# Mutations in a minibinder against ATP synthase subunit delta

The binder covers a helical surface of ATP synthase subunit delta from Chloroflexota, where a patch of nonpolar side chains is bordered by polar and charged ones. The target sequence, which may be one domain of the protein, is: MPATASTRDTAGRRYALALIEIARADGDADSWLEAVDGLSSLTSESRFVDSLQADGMTDDAFVAIVRRVVLGATAKQLNLFRLLRQKGRLSLGRSIASYFRELLDEERSVLRAVVTTAVELDAQREAAVKDRLQQQTGRTVEIETRVDPSILGGMTVRVGDQLVDGSTRTRLRNLRSSLERAAL

The starting design is a 66-residue minibinder: MSPSKRRRFKRAAARMIKGLFDALNAVEEMMEIDPGGEYAEELPEMQAILIRLLAIAYVHFGPGSD

All structures and binding changes described here are computational predictions, not observations.

The binder's first helix lies against target L83, Q86, K87 and R89. Its second helix runs from target R14 across I22 and L83 to K76, and the following loop meets target N79 and R82. Each step mutates the best design so far.

## Step 1: Y58W

Binder Y58, in the second helix, packs against target N79, R82 and L83 and hydrogen bonds to Q86. The predicted binding change for Y58W is a decrease, and tyrosine stays. Tryptophan still reaches target N79, L83 and Q86 but gives up the R82 contact and the Q86 hydrogen bond, which may explain the loss.

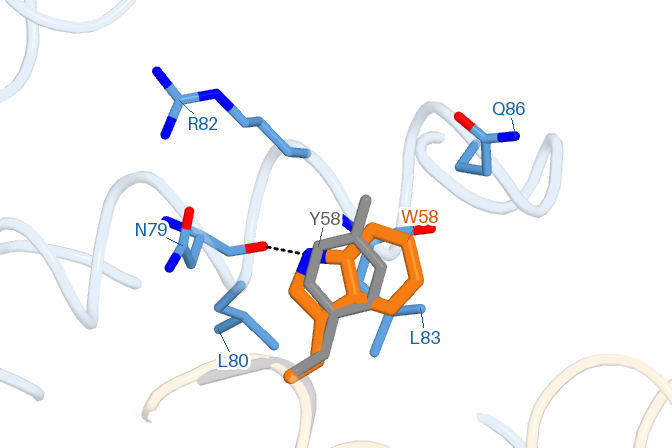
Y58W beside target N79, R82, L83 and Q86, with the old side chain gray, the new one orange and target residues blue. The close-ups each come from a single predicted structure, whose polar contacts are dashed; some don't hold up in repeat predictions, and the text doesn't count them.

## Step 2: I56R and G64P

Binder I56, in the second helix, touches target I22, while G64 in the loop makes a backbone hydrogen bond to target N79. Compared with the best design so far, the double mutant shows a gain in predicted affinity, and both mutations are carried forward. R56 keeps the I22 contact, whereas P64 has no lasting partner. Arginine may suit the nearby acidic target E21, but this step cannot separate the two mutations.

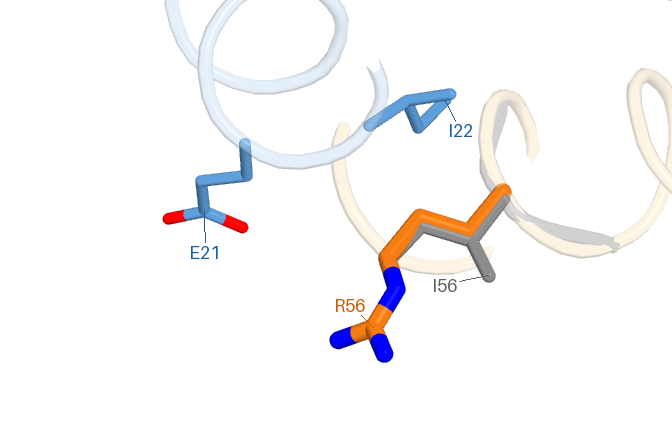
I56R beside target E21 and I22.

## Step 3: I51L and L54W

In the second helix, binder I51 rests on target R14 and Y15, and L54 on target L83. Introduced together, I51L and L54W leave modelled affinity about the same, and neither is kept. L51 has the same partners as isoleucine. W54 adds target K87, but binder F21 and V59 lose some packing, so gains and losses may cancel.

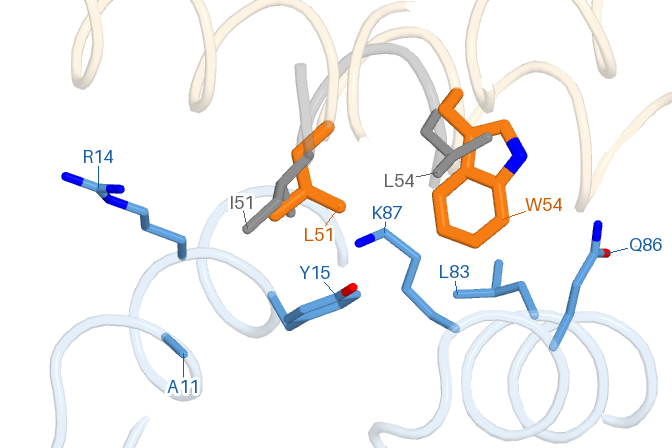
I51L and L54W beside target R14, Y15, L83 and K87.

## Step 4: I51Q and Y58L

Binder I51 covers target R14 and Y15, and Y58 spans target N79, R82, L83 and Q86. The computed change for I51Q with Y58L is a large decrease in binding, and the pair is dropped. The variant has no reliable placement on the target. Losing a nonpolar side chain, an aromatic ring or both could be responsible.

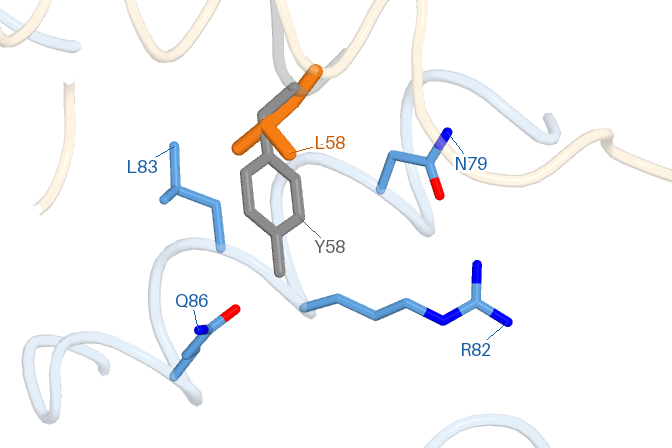
Y58L, laid onto the earlier design's pose, beside target N79, R82, L83 and Q86.

## Step 5: Q47E and A55F

In the second helix, binder Q47 hydrogen bonds to target R14, and A55 only grazes target Y15, A18, I22 and L83. Against the best design so far, this variant shows a large loss of predicted affinity and is set aside. E47 forms a salt bridge with R14, and F55 contacts all of alanine's neighbours plus target L19 and L80. Binder A48, R56 and V59 lose contacts, however, so the bulky ring may wedge the helix out of place. A cost from Q47E cannot be excluded.

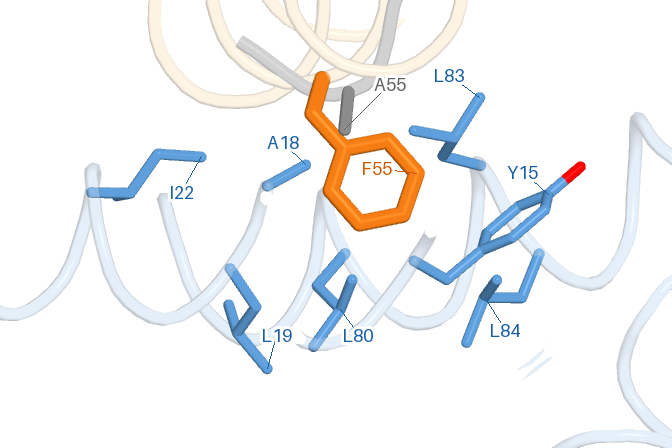
A55F among target Y15, A18, L19, I22, L80 and L83.

## Step 6: E28S and Y58H

Binder E28, in the first helix, forms salt bridges with target K87 and R89, while Y58 lies over target L83 and bonds to Q86. Together, E28S and Y58H severely compromise expected affinity, and neither is kept. No dependable bound structure emerges. Serine removes a charge and histidine offers a smaller, more polar ring, and either might matter.

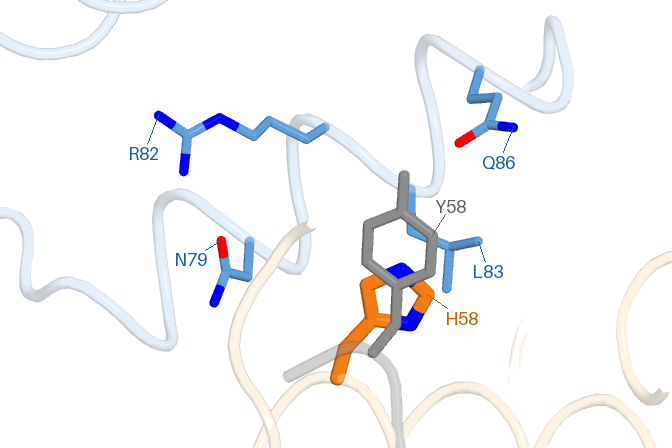
Y58H, laid onto the earlier design's pose, beside target N79, R82, L83 and Q86.

## Step 7: P64G

Binder P64 makes no stable contact with the target. For P64G, predicted binding is essentially unchanged, so proline stays. Glycine restores hydrogen bonds from binder residues 58, 64 and 65 to target N79, while V59 loses its own. The two arrangements appear roughly equivalent.

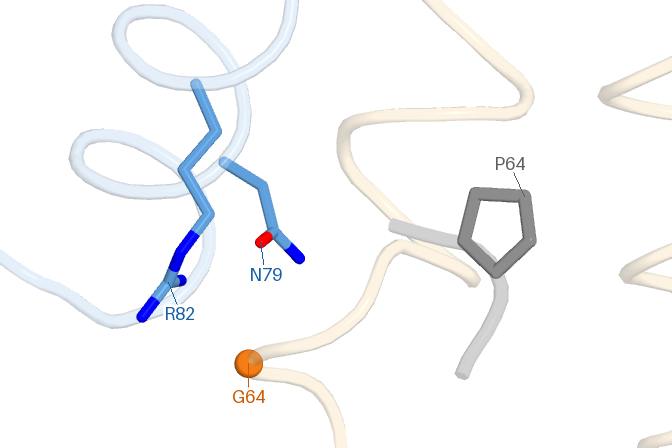
P64G near target N79 and R82, with the old binder laid onto the new pose.

## Step 8: R56I

Binder R56 leans on target I22. Relative to the best design so far, the binder carrying R56I loses predicted affinity, and arginine is retained. Isoleucine also touches I22, so packing does not explain the difference, though attraction between arginine and target E21 might. With step 7, this points to I56R as the useful mutation in step 2.

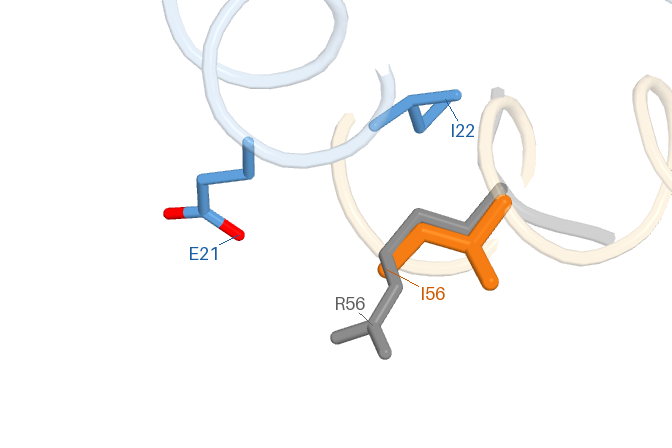
R56I beside target E21 and I22.

## Step 9: I51L and V59A

Binder I51 contacts target R14 and Y15, and V59, late in the second helix, nestles among target I22, W32, K76 and L80. With I51L and V59A introduced, computed affinity is roughly conserved, and the pair is not adopted. L51 keeps its partners, while A59 retains I22 and K76 but falls short of W32 and L80. A smaller nonpolar residue seems tolerable here, at least alongside L51.

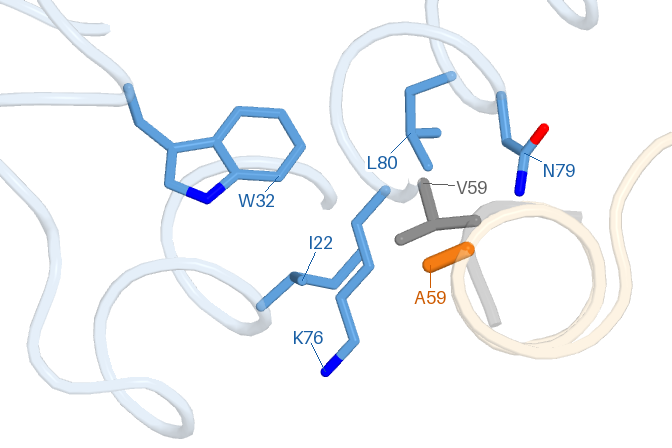
V59A among target I22, W32, K76, N79 and L80.

## Step 10: L24M and R52W

Binder L24, in the first helix, touches target K87, and R52, in the second, forms a salt bridge with target E21. The predicted effect of L24M with R52W is a large fall in binding, and both are discarded. The variant cannot be placed with confidence. Tryptophan cannot supply the salt bridge, a plausible cause, although L24M may contribute.

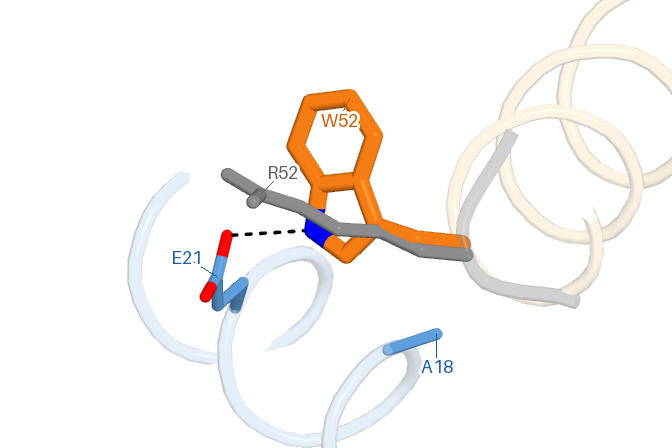
R52W beside target A18 and E21.

## Step 11: V59Q

Binder V59 occupies the largely nonpolar site formed by target I22, W32, K76 and L80. Compared with the best design so far, V59Q shows a large loss of modelled affinity, and valine stays. Its binding position is uncertain, so no contacts can be assigned. Since alanine is tolerated in step 9, the likely problem is fitting a longer, polar side chain into this site.

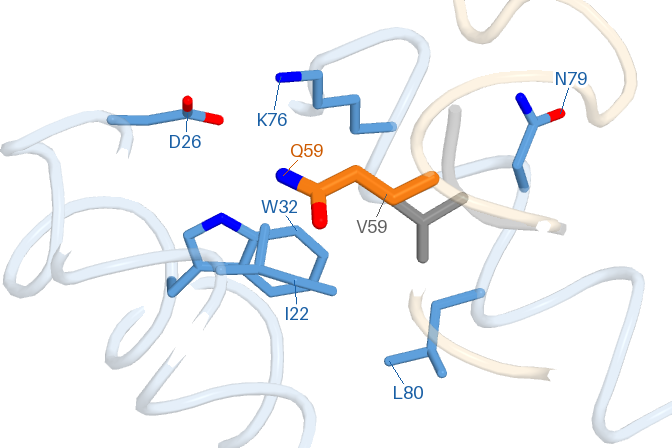
V59Q, laid onto the earlier design's pose, among target I22, W32, K76 and L80.

## Step 12: P44D

Binder P44, early in the second helix, only brushes target R14. Introduced into the binder, P44D improves predicted affinity and is carried forward. Aspartate makes a salt bridge and a backbone hydrogen bond with R14, while binder I51 gains target A11 and binder A55 settles against target Y15. Charge pairing probably helps, and removing proline may also let the helix seat better.

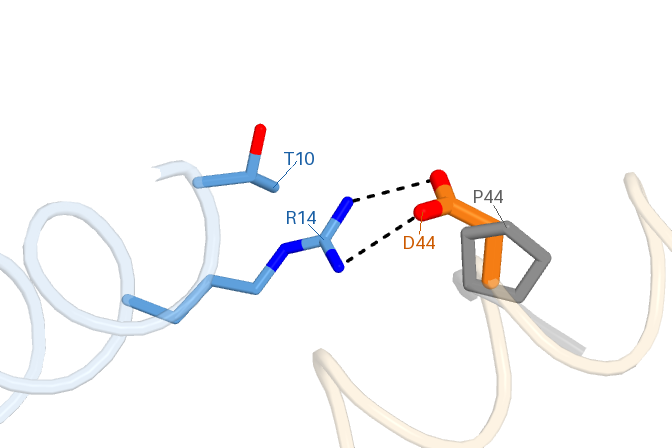
P44D beside target T10 and R14.

## Step 13: L54R and R56N

Binder L54 packs against target L83, and R56 touches target I22 and by now pairs with E21. The computed binding change for L54R with R56N is a large decrease, and neither is kept. R54 hydrogen bonds to target Y15 but brings positive charge close to target K87, which loses its contacts with binder L24 and E28. N56 lacks the salt bridge and scarcely reaches I22. Both mutations plausibly spoil the charge match.

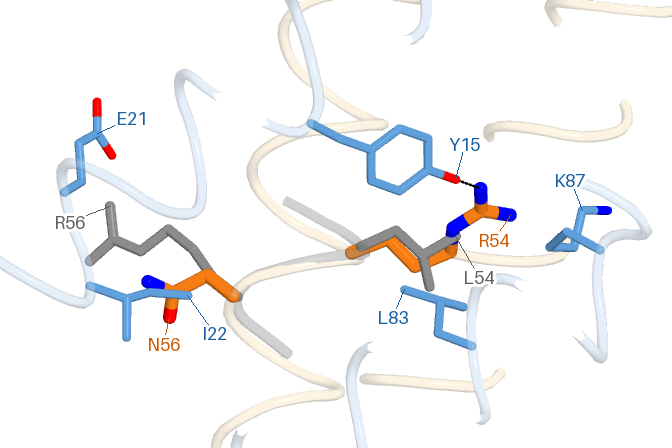
L54R and R56N beside target Y15, E21, I22, L83 and K87.

## Step 14: E28A

Binder E28 pairs with target K87 and R89. Against the best design so far, E28A shows a large loss of expected affinity, so glutamate stays. Alanine holds no steady contact with the target, suggesting that these salt bridges anchor the first helix.

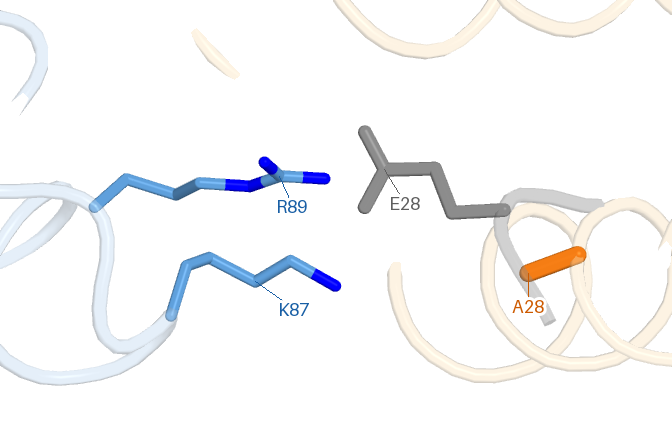
E28A beside target K87 and R89.

## Step 15: A55T and P64G

Binder A55 rests on target Y15, and P64 has no persistent partner. Introduced together, A55T and P64G improve predicted affinity, and both are carried forward. T55 packs against target A18 and L83, and binder G64 and S65 regain hydrogen bonds to target N79. P64G alone is neutral in step 7, which hints that threonine helps by filling a space too tight for phenylalanine. That comparison predates D44, however, so the credit is uncertain.

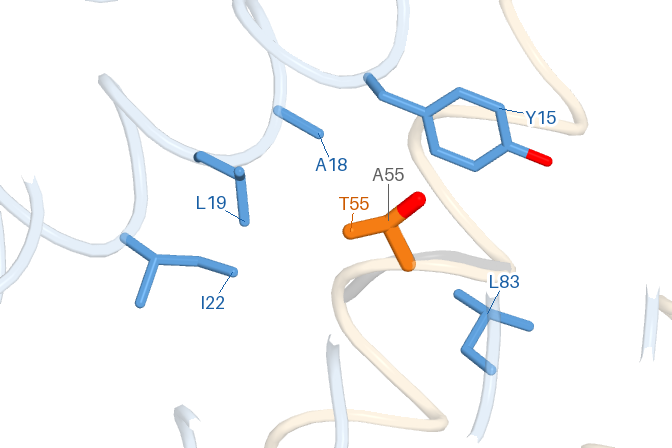
A55T among target Y15, A18, L19, I22 and L83.

## Step 16: E28G

Binder E28 still bridges target K87 and R89. The predicted binding change for E28G is a decrease, and glutamate is retained. Like alanine, glycine loses both salt bridges, so the missing carboxylate is the likely common cause.

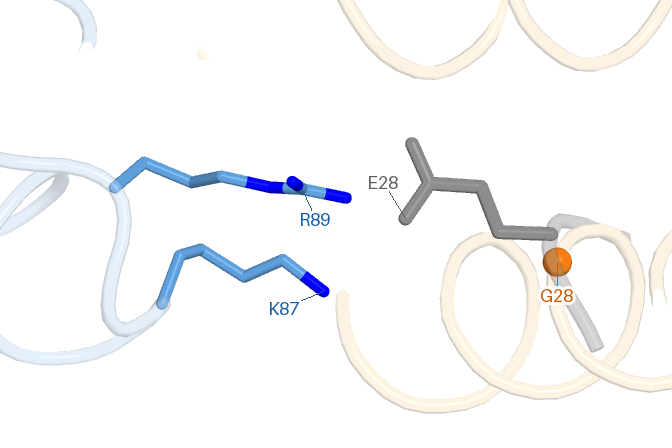
E28G beside target K87 and R89.

## The resulting design: P44D, A55T and I56R

The best design overall comes from step 15 and is predicted to bind far better than the start, with a confidently modelled interface. Position 64 is back to its original glycine. The sequence is: MSPSKRRRFKRAAARMIKGLFDALNAVEEMMEIDPGGEYAEELDEMQAILIRLLTRAYVHFGPGSD

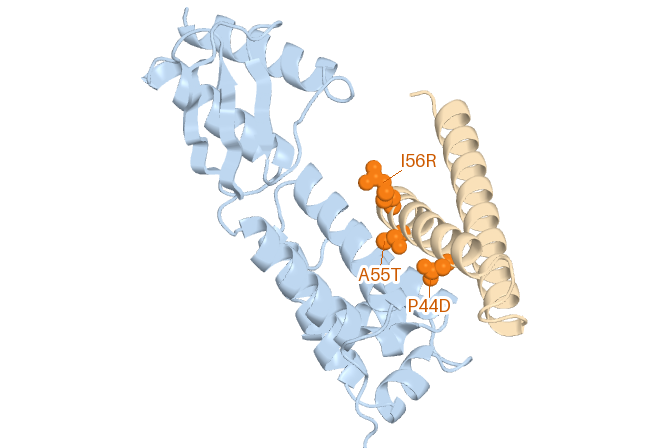
The whole final complex, with the target pale blue, the binder pale orange and side chains that differ from the start as orange spheres.

## What this target wants from a binder

The predictions favor complementary charges around the edge of the site: acidic binder residues at 28, facing target K87 and R89, and at 44, facing target R14, with arginines at 52 and 56 near target E21. Single mutations support positions 28, 44 and 56, whereas 52 is changed only in a pair.

In the centre, they favor tyrosine at binder position 58, which combines packing with a hydrogen bond to target Q86. Around it they favor nonpolar side chains at 51 and 54, a compact one such as threonine at 55, and a small nonpolar one at 59. Loop position 64 accepts glycine or proline.

The predictions argue against removing the charge at binder position 28 or 56, and against tryptophan at 58 or glutamine at 59. Paired mutations also caution, less firmly, against a bulky ring at 55 and a positive charge at 54 beside target K87.